# A nanobody against a Rhizobium DUF736 protein

The target is a DUF736 domain-containing protein from Rhizobium.

Target sequence: MTTIGKFKKSNNNAFSGGIFTVELQSSDVHIIPFSTPVSANAPSHRVIVGGVEIGVAWTRLAPKDGHYLRLDLDEPSFAAPIYADLFKDQIGEGFTLVLARGATPQGGG

Starting nanobody, numbered sequentially along the chain: QVQLVESGGGLVQAGGSLRLSCAASGFTFSSHNMAWYRQAPGKEREWVAAIFGRTGRTKYADSVKGRFTISRDNAKNTVYLQMNSLKPEDTAVYYCYVSDGEEYWGQGTQVTVSA

Here is the predicted structure of the unmutated complex.
Amino acid sequence: MTTIGKFKKSNNNAFSGGIFTVELQSSDVHIIPFSTPVSANAPSHRVIVGGVEIGVAWTRLAPKDGHYLRLDLDEPSFAAPIYADLFKDQIGEGFTLVLARGATPQGGG
Amino acid sequence: QVQLVESGGGLVQAGGSLRLSCAASGFTFSSHNMAWYRQAPGKEREWVAAIFGRTGRTKYADSVKGRFTISRDNAKNTVYLQMNSLKPEDTAVYYCYVSDGEEYWGQGTQVTVSA
């Protein structure tokens, strides 16, 4: 399990923090929920890096971990899309972004 | 002053095809991710397809994979949704979407698929 970022949750189910990988290095990352009601199959959040939307996130439910966000990020500088999961930390109020591996779908579609 | 204007909706028989267009202005079109959503009466707005502006990669909801194709024409600042093999359950208002720090939605175009 590879940690690539740390976030804090703010009001209205938004998150702010940073992502630090070889391909993406930014402390200006915002994960912002849609204000328009959307269905469960839709992304629940937009992922903004430096003012540019580079991806989206779905709210997912894991049997052991409860709700988490699955991020799908894509930019021309990436060799491939970055898939990552945002989990609440076991201790404290923070959230940890971890690189998704294994059975994670490639390209989404 | 982001503006999105959808067109191309209409009435079509099941099995038929339509192509929706979304003319966009007020932002740098080629660098923004865009998407189509749809909303049937009494239901929440459902995601249909997305296209990443900078890579061109596409994604589709499971219910439309193999039938719908999203594309873009950067010269015309237009996103398209080609809808083939239409079914009555595809009946909805279709909305174009972009994020430029804020959510922007078009006014929608009605698609009605008769049995």

Every structure and change in binding described here comes from computation, with none observed in an experiment.

## CDR2 and the loops beside it

What happens with R to V at position 57 of the nanobody? This CDR2 arginine forms salt bridges with the target's D72 and D74 and lies against P81. The predicted effect is negative, and the model cannot place the variant reliably. Valine is short and uncharged, so the acidic pair probably loses its partner. The starting design remains the template, the best design so far and the base for each new round.

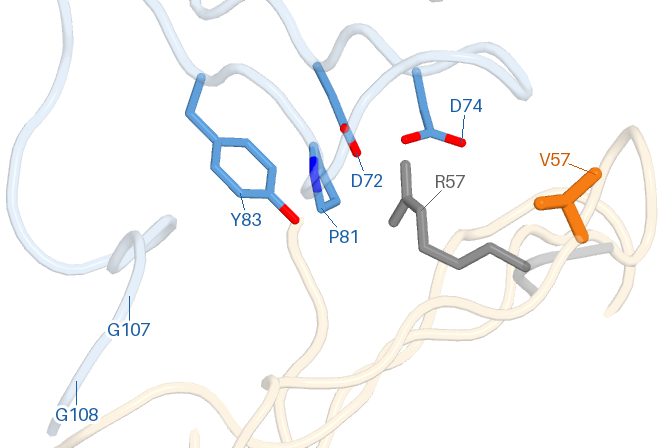
R to V at position 57 near the target's D72, D74, P81 and Y83, with the old side chain gray, the new one orange and the target's residues blue. Each close-up shows one of several predicted models, with close polar atoms joined by dashes; a bond that most other predictions lack is treated as absent in the text.

How about T to S at position 55 together with E to K at position 103? T55 hydrogen bonds to the target's D74 and touches E75 and P76, while E103 in CDR3 hydrogen bonds to S35 and T36 and touches F34 and R46. Together they have a negative predicted effect and leave the pose uncertain. Lysine could repel the target's R46, and serine offers less surface than threonine, but this round cannot separate the two.

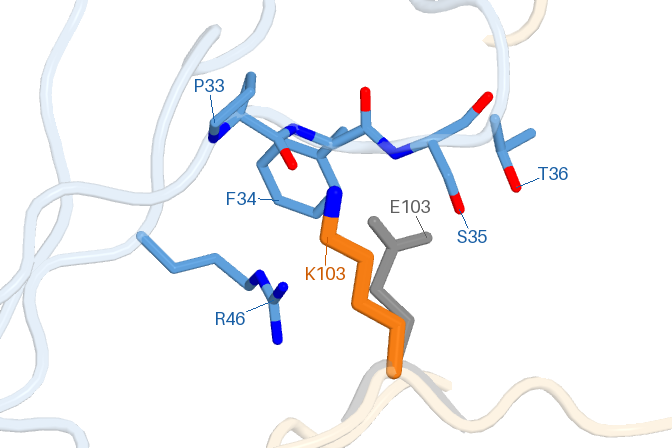
E to K at position 103, laid onto the earlier design's pose beside the target's F34, S35, T36 and R46.

What if H to F at position 32 is paired with G to P at position 53? Neither original residue, in CDR1 and CDR2 respectively, keeps a steady contact with the target. The predicted effect is negative, with no dependable pose. Proline might distort its loop, or phenylalanine might crowd its neighbors, but either explanation is a guess.

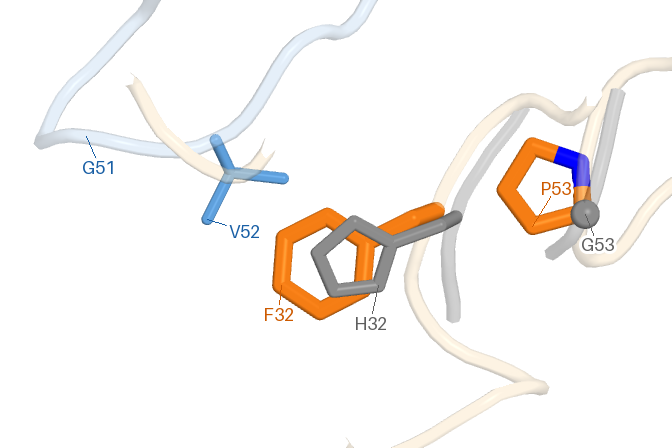
H to F at position 32 and G to P at position 53, near the target's G51 and V52.

What does S to I at position 31 do? This CDR1 serine has no lasting contact with the target. The predicted effect is neutral. Isoleucine makes no steady contact either, which may explain the indifference, although the nanobody's Y37 picks up the target's V38. The template stays as it is.

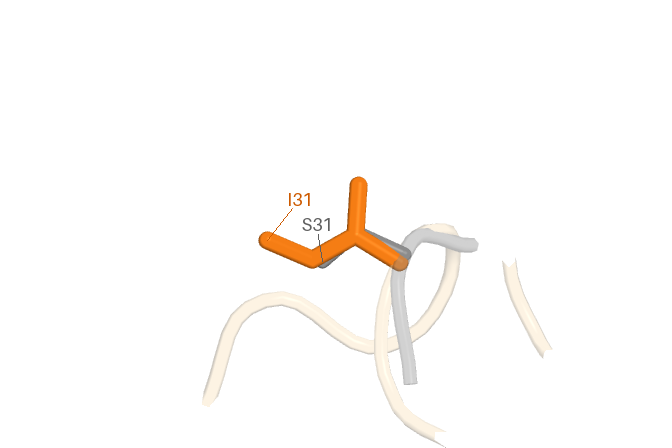
S to I at position 31, with no target residue close enough to draw.

And F to M at position 52? This CDR2 ring rests against the target's D74. Here the predicted effect is negative, and the complex has no clear arrangement. Methionine is also hydrophobic, but its flexible chain may be a poor substitute for a flat, rigid ring.

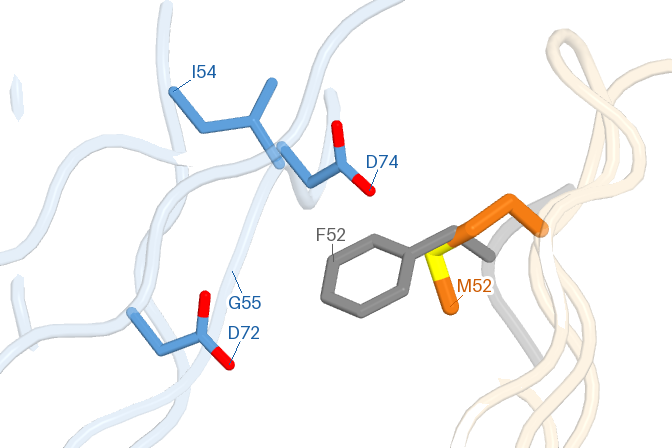
F to M at position 52, with the target's I54, G55, D72 and D74.

## Around the target's F34 and R46

What comes of Y to F at position 97? The tyrosine, at the base of CDR3, leans on the target's F34. The predicted effect is positive. Phenylalanine keeps that contact, while the nanobody's Y37, W47 and R54 gain contacts with the target's V38, N41 and V52, respectively. The hydroxyl had no hydrogen bond to the target, so a plain ring may sit more comfortably here. F97 joins the template.

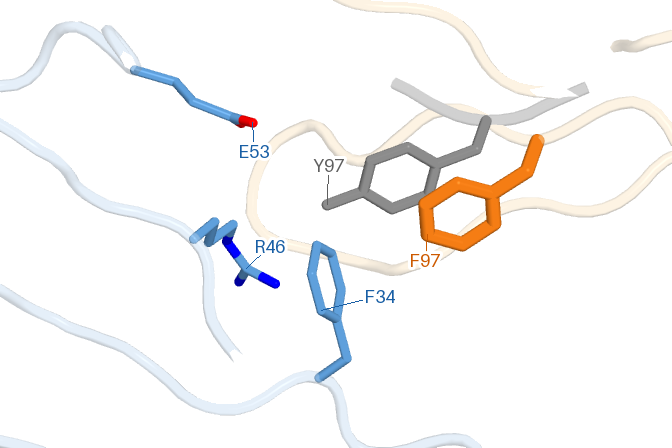
Y to F at position 97, with the target's F34, R46 and E53.

How does E to A at position 103 fare? In this template, the glutamate touches the target's F34, hydrogen bonds to both backbone and side chains of S35 and T36, and forms a salt bridge with R46. The predicted effect is strongly negative, and no trustworthy pose emerges. Alanine's side chain can make none of those polar interactions, which suggests that the carboxylate anchors this loop.

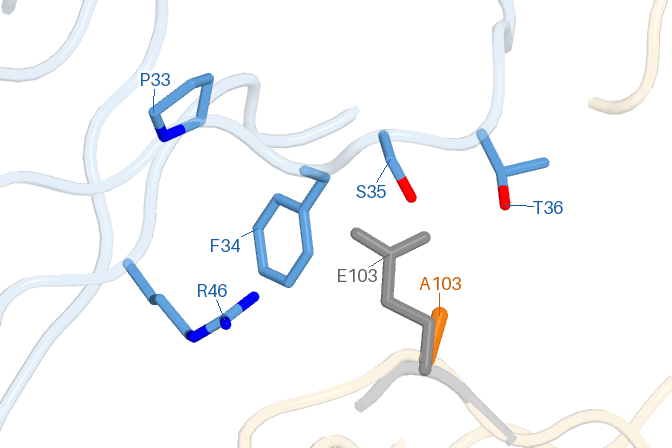
E to A at position 103, laid onto the earlier design's pose beside the target's F34, S35, T36 and R46.

What about S to F at position 99? This CDR3 serine hydrogen bonds to the target's R46. The predicted effect comes out neutral. The ring gives up that bond and settles against R46, I48 and E53, while contacts elsewhere come and go. The added packing may simply offset what is lost, and the template keeps S99.

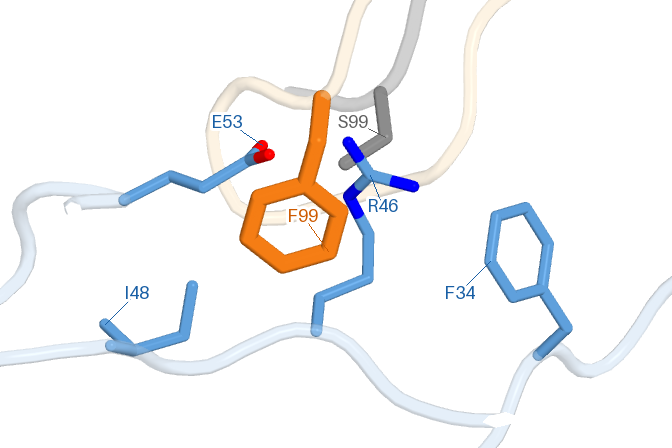
S to F at position 99, with the target's F34, R46, I48 and E53.

## The acidic patch and the tip of CDR3

What follows from R to E at position 57? The arginine still pairs with the target's D72 and D74 and touches P81. This mutation has a large negative predicted effect, and its pose is unresolved. Glutamate would bring negative charge up to the aspartates. Taken with the valine result, this suggests that removing the positive charge is costly and reversing it more so.

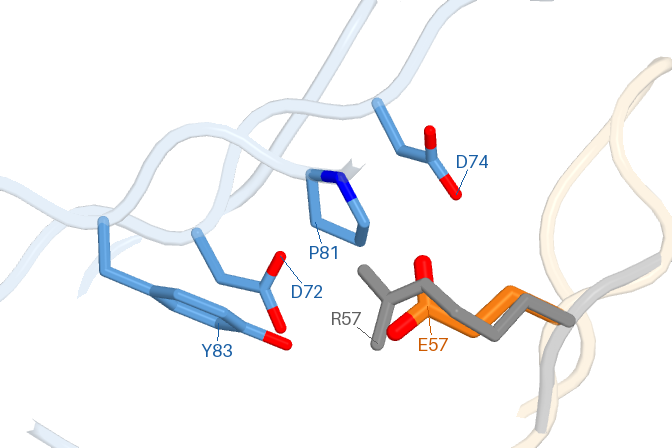
R to E at position 57, laid onto the earlier design's pose beside the target's D72, D74, P81 and Y83.

Where does G to K at position 101 lead? This CDR3 glycine only grazes the target's R46. The predicted effect is positive, and K101 enters the template. The lysine has no steady target contact, but the nanobody's D100 gains a backbone hydrogen bond to R46, and its K59 bonds to the backbone of the target's G109. Replacing a flexible glycine may steady the loop, though the lysine's own contacts offer no explanation.

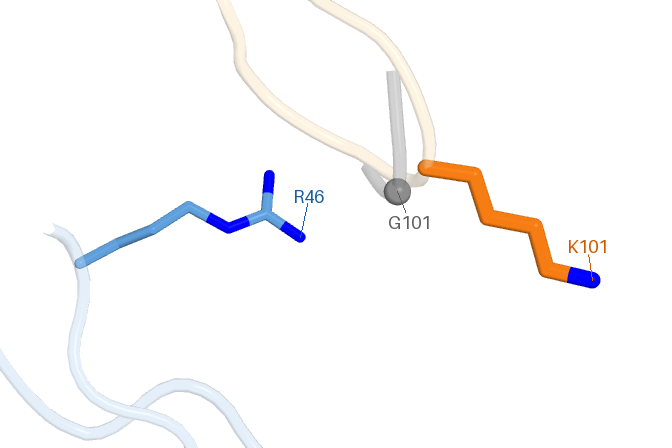
G to K at position 101, near the target's R46.

What happens with D to S at position 100? The aspartate reaches the target's R46 through a backbone hydrogen bond. The predicted effect is neutral. Serine preserves the bond, while the nanobody's K59 loses touch with the target's G109. A bond made by the backbone probably has little need of the acidic side chain. The template is unchanged.

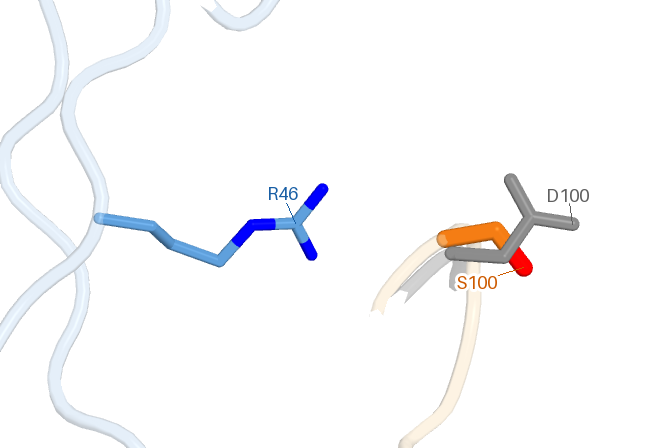
D to S at position 100, beside the target's R46.

## The edge formed by V52, E53, E75 and P76 of the target

How about R to I at position 54? This CDR2 arginine lies against the target's V52 and P76 and forms a salt bridge with E75. The predicted effect turns out negative. Isoleucine retains only the P76 contact, apparently lacking the reach for V52 as well as the charge for E75, so R54 stays.

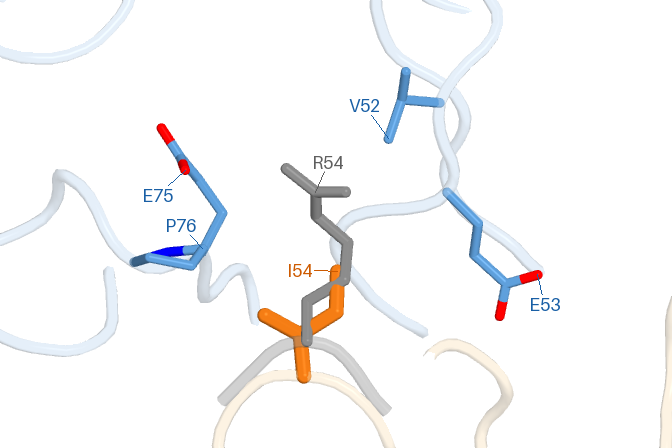
R to I at position 54, with the target's V52, E53, E75 and P76.

What does S to I at position 31 do in the current template? The serine still has no steady partner on the target. Once again the predicted effect is neutral. Isoleucine finds no partner either, so the side chain seems to matter little, and the serine is kept.

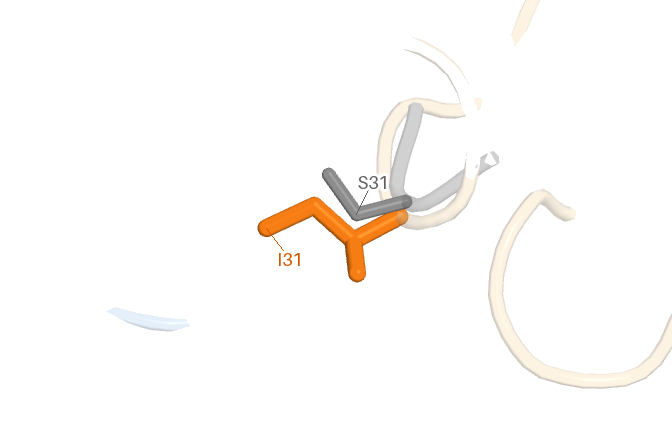
S to I at position 31, again with no target residue near enough to show.

What if G to I at position 53 comes with D to S at position 100? The glycine has no steady target contact, and the aspartate has its backbone bond to the target's R46. The pair has a positive predicted effect, and both mutations are carried forward.

S100 keeps the backbone bond, while I53 makes no steady contact itself. The nanobody's S31 and N33 now form backbone hydrogen bonds to the target's E53, although N33's earlier bond to it and K59's contact with G109 disappear. Since the serine alone was neutral on the same template, I53 probably drives the gain, alone or with S100, perhaps by repositioning CDR1.

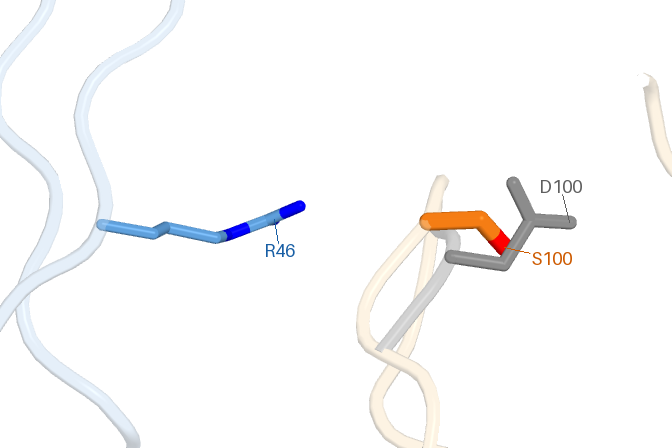
D to S at position 100, one of this round's mutations, beside the target's R46.

## The contacts with the target's R46 and D74

What comes of S to T at position 100? The serine's backbone hydrogen bonds to the target's R46. The predicted effect is positive, so T100 goes into the template. The bond persists, and the nanobody's W47 gains a contact with the target's G108. Aspartate, serine and threonine all make the same bond, so the advantage may lie in branched threonine restraining the loop.

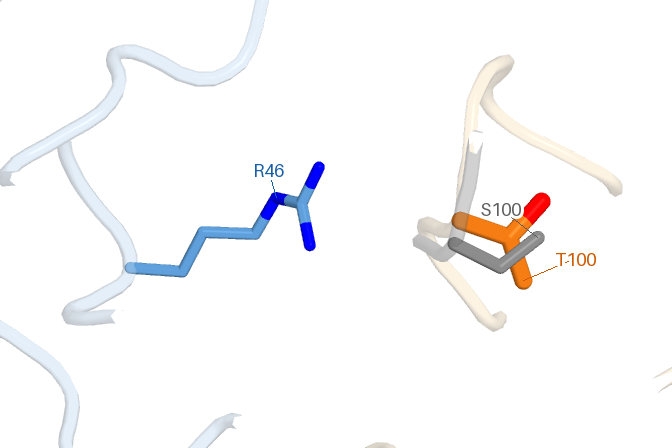
S to T at position 100, beside the target's R46.

And T to I at position 55? The threonine hydrogen bonds to the target's D74 and nestles against D74, E75 and P76. The predicted effect is sharply negative. Isoleucine touches the same residues but loses the hydrogen bond, probably leaving a greasy group against a carboxylate. The nanobody's F52 also loses the target's I54 and D72, and W47 loses G108, while N33 regains a bond to E53. T55 stays.

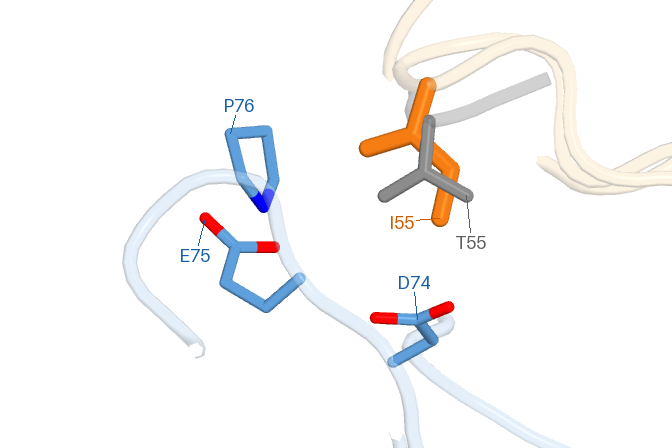
T to I at position 55, with the target's D74, E75 and P76.

## The whole interface

The best design is the template with G to I at position 53, Y to F at position 97, D to T at position 100 and G to K at position 101. Its predicted binding is far better than the start's, and its interface is modelled with confidence.

Final nanobody: QVQLVESGGGLVQAGGSLRLSCAASGFTFSSHNMAWYRQAPGKEREWVAAIFIRTGRTKYADSVKGRFTISRDNAKNTVYLQMNSLKPEDTAVYYCFVSTKEEYWGQGTQVTVSA

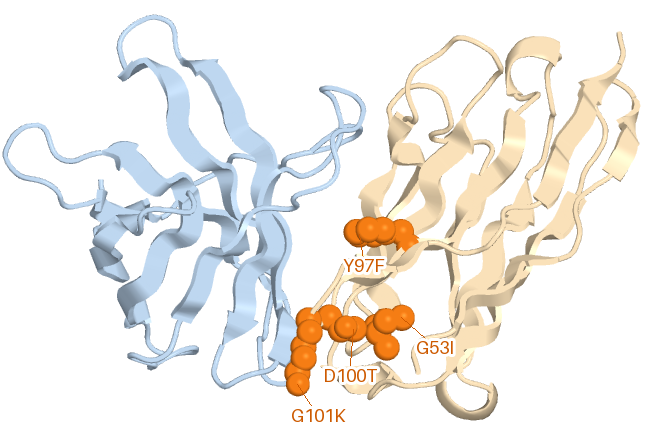
The final complex, with the target pale blue, the nanobody pale orange and the side chains that differ from the start as orange spheres.

Against the target's acidic D72, D74 and E75, the predictions favor arginines at nanobody positions 54 and 57, a threonine hydroxyl at 55 and an aromatic ring at 52. At the target's F34, S35, T36 and R46, they favor phenylalanine at 97 and glutamate at 103. The framework's Y37, E44, R45 and W47 also meet the target around V38 to P43, but were never varied.

The predictions also favor isoleucine at 53, threonine at 100 and lysine at 101, probably for their influence on loop shape, while the side chains at 31 and 99 appear more forgiving. They argue against hydrophobic replacements at 54, 55 or 57 and methionine at 52. Above all, they warn against an acid at 57, isoleucine at 55 and stripping the carboxylate from 103.